The site on this bacterial DUF302 domain-containing protein poses a chemical problem: its helices, strands and loops mix hydrophobic side chains with polar and charged ones, and a binder must suit them all. Here a 75-residue minibinder meets that surface mainly through its first helix. The structures are computed, and every effect on binding is a prediction rather than a measurement.

Target sequence: MTPNSDNGIMSIPSRQSVDKTLEKLQAMLRAKDVAVFALIDHSGEAAKAGMKMPPTKVLIFGNPKAGTPLMLAAPSLAIDLPLKILVWEDTQNKVWISYNTPEYLQKRHGVP

Starting binder: MEEEESEEEKRRRILKLFFLFIAGLLYVINRFKFEDGSMSEEELEEVEEEARRKYRERVGGDSEEFDRLIDEFFR

This is the structural model for those sequences.
């Protein structure tokens, strides 16, 4: 199943595995002092429950210097922050990076 | 007795904060595309110019202000 781009989610391909893609993204974030708050491993949790799914992980990151004043000014954004990047493998073994578009977030929270 | 921020001042402040926050996301995405080989240097420059244009149109600041805000986000 390939990604769907008509729902406020943008997806771009990666030529690397899910784990290598995440390694590169985290290195970029660390080099710029951007905080990584969590890595959610959906496929790992599925495996713990005895179920199988392709590699599927969510990187949660942000910068409190930018995020905190924004949430003070537009509190509903807190439901969608910190920023998230999904890295996942589809049924044809292609790797994708997916995220909520700025336009989606803007419309959803009434940011003018 | 405090003076209240005008509606226009509030709108502009929210837009600045939103653009700064989104710039961090787009930096990571566009940098990955460039390093992974799916975006040329010319394409990277084009998306950066588009971001400056949107900042000027929506926030009313100039491109130098936008570039400074981006540098501050990553410091």
């Amino acid at each position: 199943m390939t990604p769907n781009s008509d729902n406020g989610i943008m997806s771009i391909p990666s030529r690397q595995s899910v784990d290598k893609t995440l390694e590169k993204l985290q290195a970029m974030l660390r080099a710029k002092d951007v905080a990584v708050f969590a890595l959610i491993d959906h496929s790992g949790e599925a495996a713990k429950a005895g179920m199988k799914m392709p590699p599927t992980k969510v990187l949660i990151f942000g910068n409190p210097k930018a995020g905190t004043p924004l949430m003070l000014a537009a509190p509903s954004l807190a439901i969608d922050l910190p920023l998230k990047i999904l890295v996942w493998e589809d049924t044809q073994n292609k790797v994708w990076i997916s995220y909520n578009t700025p336009e989606y977030l803007q419309k959803r929270h009434g940011v003018p | 007795m405090e003076e209240e921020e005008s509606e226009e001042e509030k709108r502009r402040r929210i837009l600045k904060l939103f653009f700064l926050f989104i710039a961090g996301l787009l930096y990571v995405i566009n940098r990955f595309k460039f390093e992974d080989g799916s975006m040329s240097e010319e394409e990277l420059e084009e998306v950066e110019e588009e971001a400056r244009r949107k900042y000027r149109e929506r926030v009313g600041g100039d491109s130098e202000e936008f570039d400074r805000l981006i540098d501050e986000f990553f410091r």

Each trial makes one mutation in the parent sequence, meaning the best binder so far.

Problem: Binder Leu15, in the first helix, rests against target Pro112. Does Leu15Ala affect binding?

Solution: It seems to: predicted binding improves, and Ala15 joins the parent sequence. Alanine only grazes Pro112, and some contacts elsewhere disappear, so the contacts do not explain the gain.

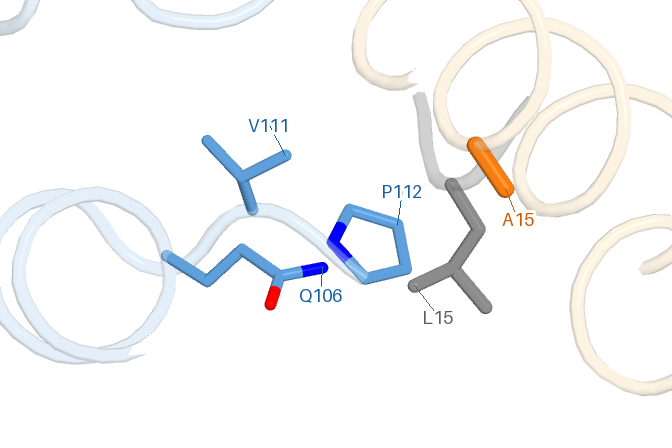
Leu15Ala beside target Gln106, Val111 and Pro112, with the old side chain gray, the new one orange and target residues blue. Here and below, any dashes link polar atoms that lie close in one sampled model; the description keeps to bonds found in a majority of the models.

Problem: Binder Arg31, late in the first helix, lies against target Met28. Should Arg31Phe be a priority for making?

Solution: No; computed binding falls, so Arg31 stays. Phenylalanine still meets Met28, but binder Asp36 loses its hydrogen bond to target Gln16. A rigid ring may fit here less easily than arginine's flexible chain.

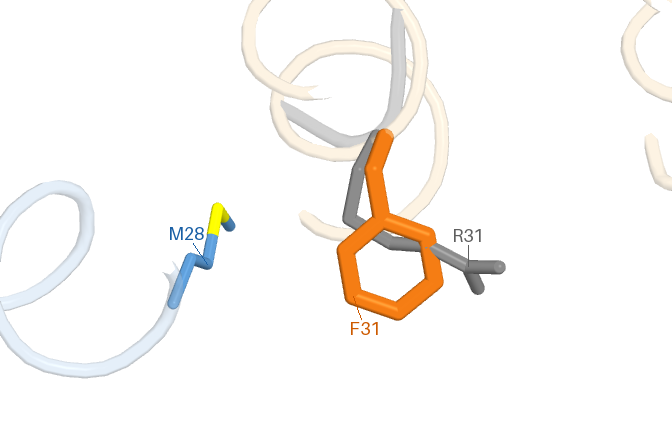
Arg31Phe beside target Met28.

Problem: Binder Ile29 touches Ile12 and Tyr99 on the target's strands. Does Ile29Val weaken the interaction?

Solution: No, the modelled interaction is essentially unaffected, and the parent sequence keeps Ile29. Valine, one carbon smaller, retains Tyr99 but loses Ile12, suggesting that this second contact contributes little.

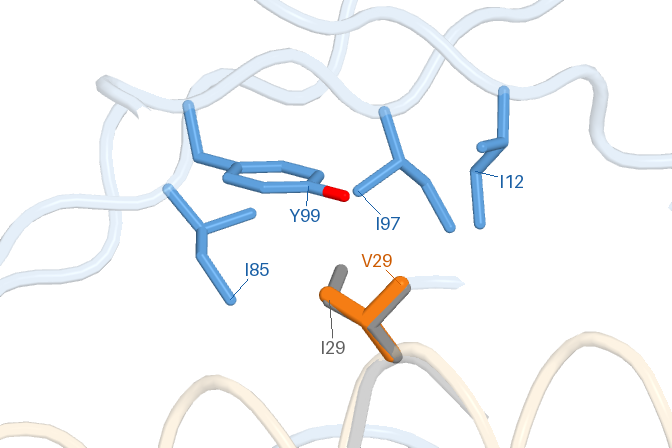
Ile29Val among target Ile12, Ile85, Ile97 and Tyr99.

Problem: Binder Phe32 nestles among target Ser14, Thr21, Lys24, Leu25, Met28 and Ile97. Would Phe32Ile give a stronger or weaker binder?

Solution: Much weaker, by prediction, so Phe32 stays. Isoleucine reaches only target Leu25, Met28 and Ile97, and binder Glu35 loses touch with Met28. The shorter, branched side chain probably leaves this pocket partly empty.

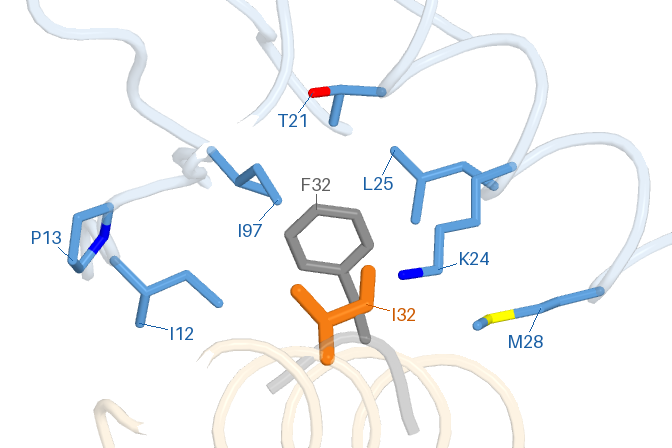
Phe32Ile among target Thr21, Lys24, Leu25, Met28 and Ile97.

Problem: Binder Glu35, near the end of the first helix, leans on target Met28. Does Glu35Ala make a better or a worse binder?

Solution: A worse one in the model, and Glu35 is kept. Alanine hardly reaches Met28, and binder Arg31 loses that contact too. Glutamate's carbons likely help cover the methionine, while its charge may position Arg31.

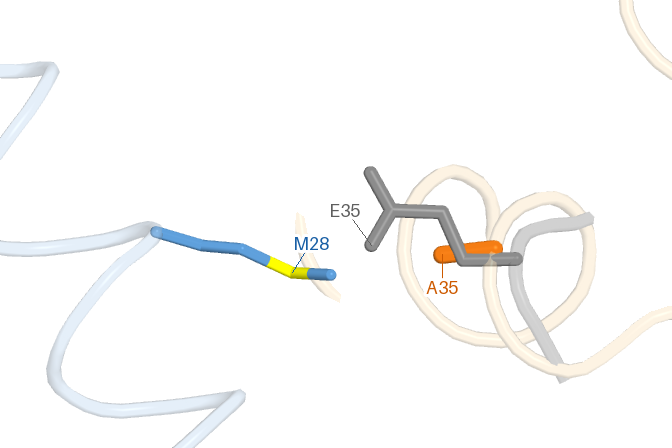
Glu35Ala next to target Met28.

Problem: Binder Leu25, midway along the first helix, contacts target Phe61, Ile85, Tyr99 and Pro102. Explain what Leu25Phe does to binding.

Solution: It impairs predicted binding, so the leucine remains. The ring trades Pro102 for target Leu83 while keeping the other partners. Both side chains are hydrophobic, so shape is the likelier difficulty.

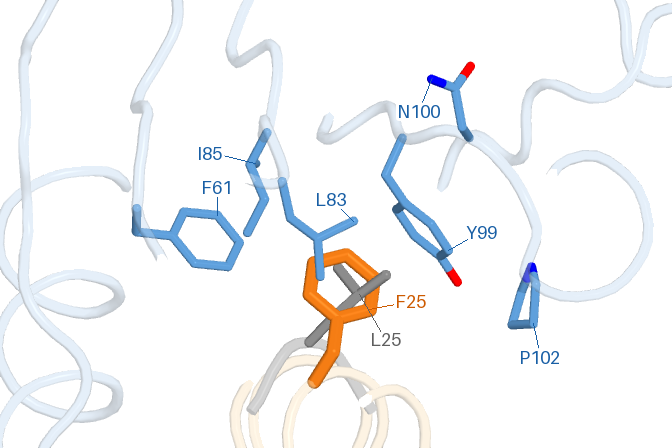
Leu25Phe among target Phe61, Leu83, Ile85, Tyr99 and Pro102.

Problem: Binder Ala15 just brushes Pro112 in a target loop. Does Ala15Glu change how well the binder binds?

Solution: Apparently so: computed binding weakens sharply, and Ala15 stays. Glutamate does reach Pro112, but proline offers nothing to balance a negative charge. Partly stripping water from the carboxylate may be the cost.

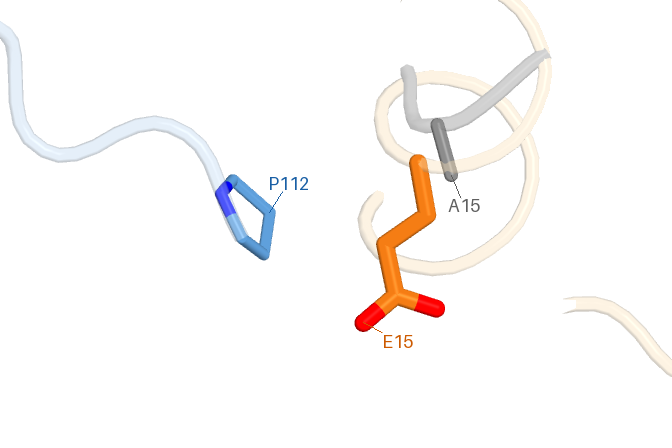
Ala15Glu beside target Pro112.

Problem: Binder Gly24, in the middle of the first helix, has only glancing contact with target Leu29 and Val34. Does Gly24Trp deserve priority?

Solution: No; expected binding falls, and Gly24 is retained. Tryptophan presses against target Val34, Phe61 and Leu83, but binder Tyr27 loses target Lys32. Its bulk may disturb neighbouring packing enough to outweigh the added contacts.

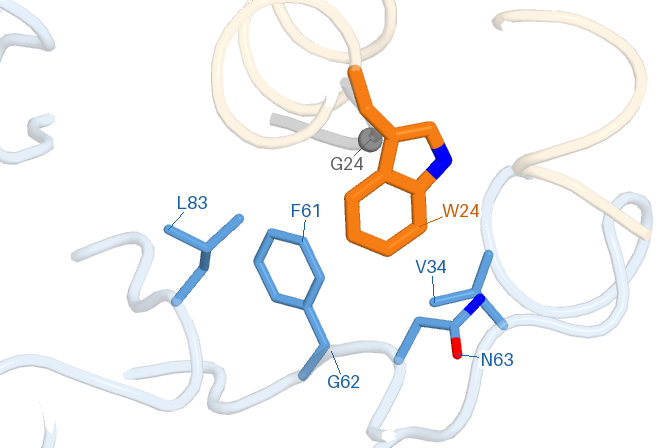
Gly24Trp near target Val34, Phe61 and Leu83.

Problem: Binder Leu26, within the first helix, scarcely meets target Pro102. Does Leu26Pro weaken the interaction?

Solution: Yes, the predicted interaction weakens greatly, so Leu26 stays. The contacts are unchanged and offer no explanation. Proline lacks the backbone amide hydrogen that helices use, so it probably destabilizes the main binding helix.

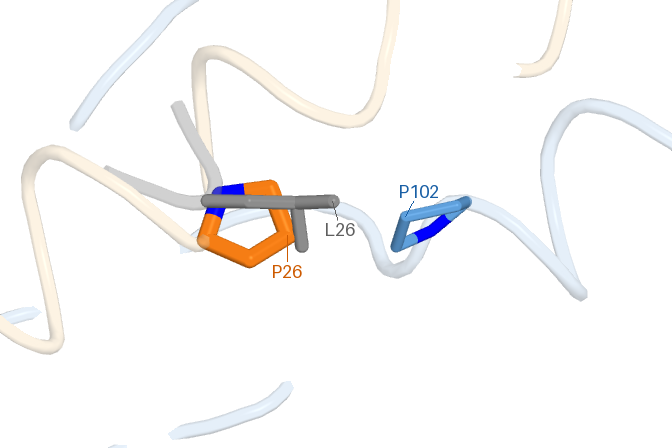
Leu26Pro near target Pro102.

Problem: Binder Phe18 sits among target Leu70, Pro102, Leu105, Gln106 and Val111. Would you call the Phe18Gln variant stronger or weaker?

Solution: Far weaker, as modelled, and Phe18 is kept. Glutamine holds Leu70, Gln106 and Val111 but loses Pro102 and Leu105. A polar amide seems a poor substitute for a ring in this largely hydrophobic pocket.

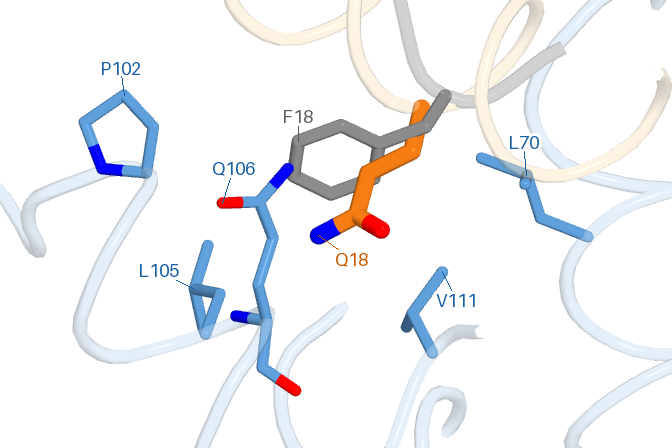
Phe18Gln among target Leu70, Pro102, Leu105, Gln106 and Val111.

Problem: Binder Phe21, in the first helix, covers target Ala66, Gly67, Leu70, Leu81 and Leu83. Can you assess whether Phe21Tyr makes a better or a worse binder?

Solution: A better binder is predicted, and Tyr21 enters the parent sequence. Tyrosine keeps those partners and adds target Gly62 and Asn63, while binder Leu20 gains a backbone hydrogen bond to Asn63. The hydroxyl may suit this polar edge of the patch.

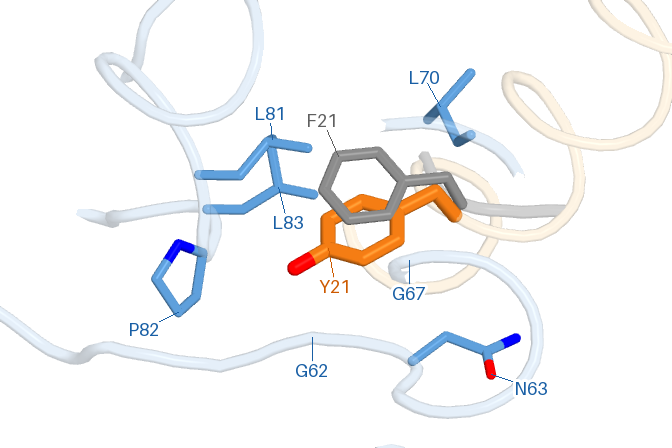
Phe21Tyr near target Gly62, Asn63, Leu70, Leu81 and Leu83.

Problem: Binder Tyr21 now spans target Gly62, Asn63, Ala66, Gly67, Leu70, Leu81 and Leu83. What does Tyr21Thr do to binding?

Solution: It enhances computed binding, so Thr21 is carried forward. Threonine touches only Leu70 and Leu81, but the hydrogen bond from binder Leu20 survives, and binder Tyr27 gains target Met28. Perhaps a smaller residue lets the helix settle better, though the contacts alone leave the reason uncertain.

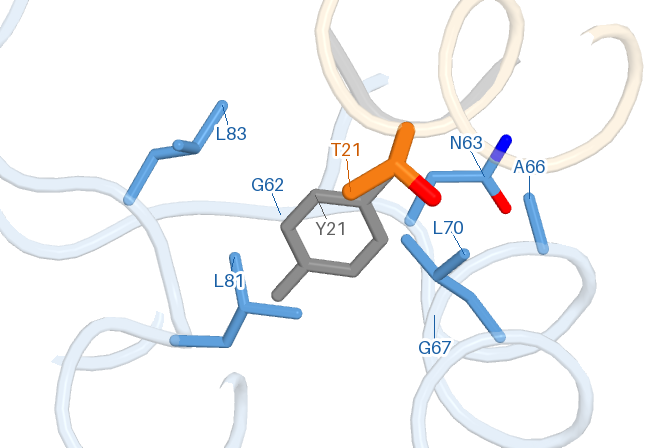
Tyr21Thr near target Asn63, Ala66, Leu70, Leu81 and Leu83.

Problem: Binder Ile22, in the first helix, lies against target Leu83 and Pro102. Tell me whether Ile22Met affects binding.

Solution: It seems to: modelled binding weakens, and Ile22 remains. Methionine exchanges Leu83 for target Leu105, and binder Leu20 loses its hydrogen bond to target Asn63. The longer chain may unsettle the surrounding fit.

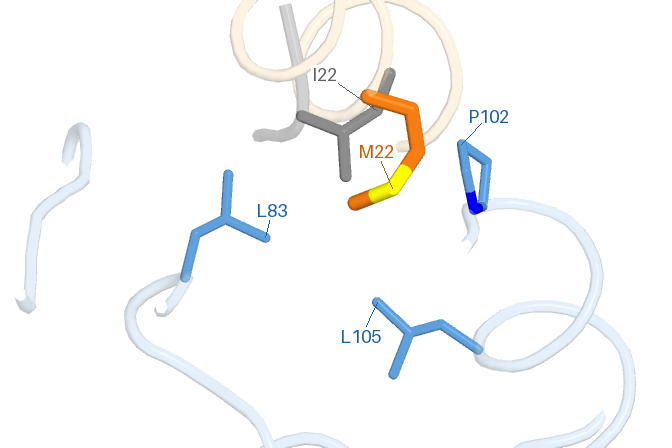
Ile22Met among target Leu83, Pro102 and Leu105.

Problem: Binder Ala15 still only skims target Pro112. Should Ala15Ile move up the list of binders to make?

Solution: There is no particular reason; predicted binding is about the same, so Ala15 stays. Isoleucine rests on Pro112, and binder Arg58 gains a hydrogen bond to that proline's backbone. These additions apparently bring little net benefit.

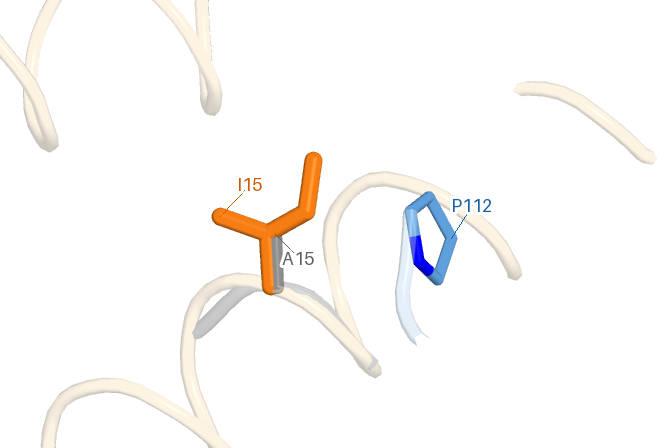
Ala15Ile beside target Pro112.

Problem: With binder Ala15 making that same faint contact with target Pro112, does Ala15Leu weaken the interaction?

Solution: Yes, the computed interaction weakens, and Ala15 is kept. Leucine hardly engages target Gln106 or Pro112, and binder Leu20's hydrogen bond to target Asn63 disappears. This agrees with the first trial; since isoleucine is tolerated, shape probably matters more than size.

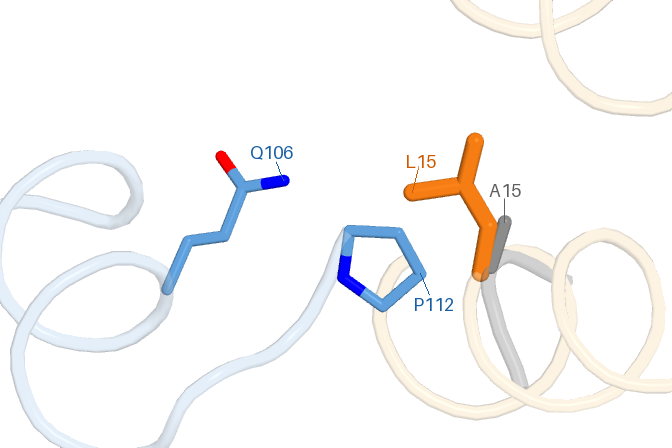
Ala15Leu beside target Gln106 and Pro112.

Problem: Binder Tyr27 lies across Met28 and Lys32 on a target helix. Would Tyr27Met leave the binder stronger or weaker?

Solution: Weaker, by prediction, so Tyr27 stays. Methionine finds no lasting target contact, and binder Leu20, Thr21 and Ile22 each lose an interaction. The broad ring may help brace the binding helix.

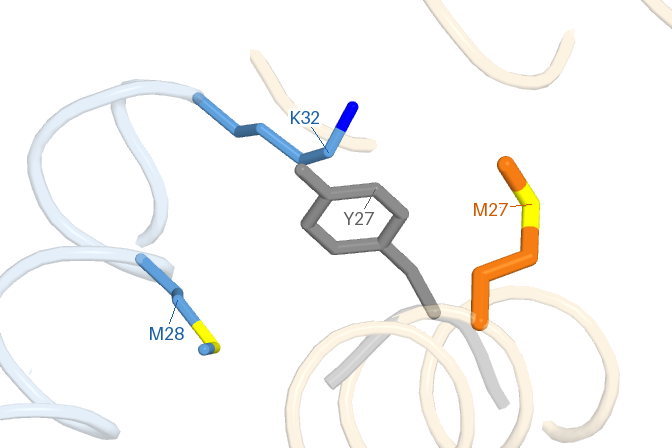
Tyr27Met next to target Met28 and Lys32.

Problem: Binder Phe18 occupies the pocket of target Leu70, Pro102, Leu105, Gln106 and Val111. Does Phe18Asn yield a better or a worse binder?

Solution: A far worse one in the model, so Phe18 remains. Asparagine keeps Leu70 and Val111 and hydrogen-bonds to the backbone of target Pro112, but loses the other partners. As with glutamine, lost hydrophobic packing is the likely cause.

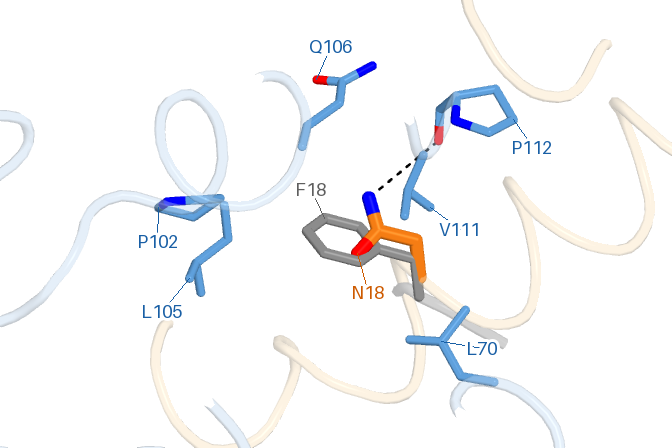
Phe18Asn among target Leu70, Pro102, Leu105, Val111 and Pro112.

The best design overall carries Leu15Ala/Phe21Thr. It is predicted to bind far better than the start, and its interface is modelled with confidence.

Final binder: MEEEESEEEKRRRIAKLFFLTIAGLLYVINRFKFEDGSMSEEELEEVEEEARRKYRERVGGDSEEFDRLIDEFFR

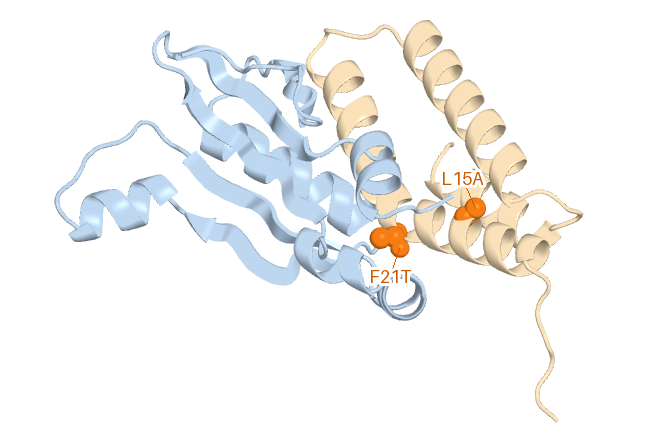
The final complex, with the target pale blue, the binder pale orange and the Leu15Ala/Phe21Thr side chains as orange spheres.

For this target, the predictions favor a binder helix anchored by two rings: Phe18 in the pocket around target Leu70 and Leu105, and Phe32 in the pocket around target Leu25 and Ile97. Between them, they favor aliphatic side chains at binder positions 22, 25 and 29, with either isoleucine or valine at 29. Binder Tyr27, Arg31 and Glu35 gather around target Met28 and are worth keeping. At binder position 21, threonine ranks above tyrosine and tyrosine above phenylalanine, while position 15 suits alanine or isoleucine.

The largest predicted losses in the binder come from polar amides at 18, isoleucine in place of the ring at 32, glutamate at 15 and proline at 26. The predictions also discourage leucine at 15, methionine at 22 or 27, and large rings at 24, 25 or 31, even where these make new contacts.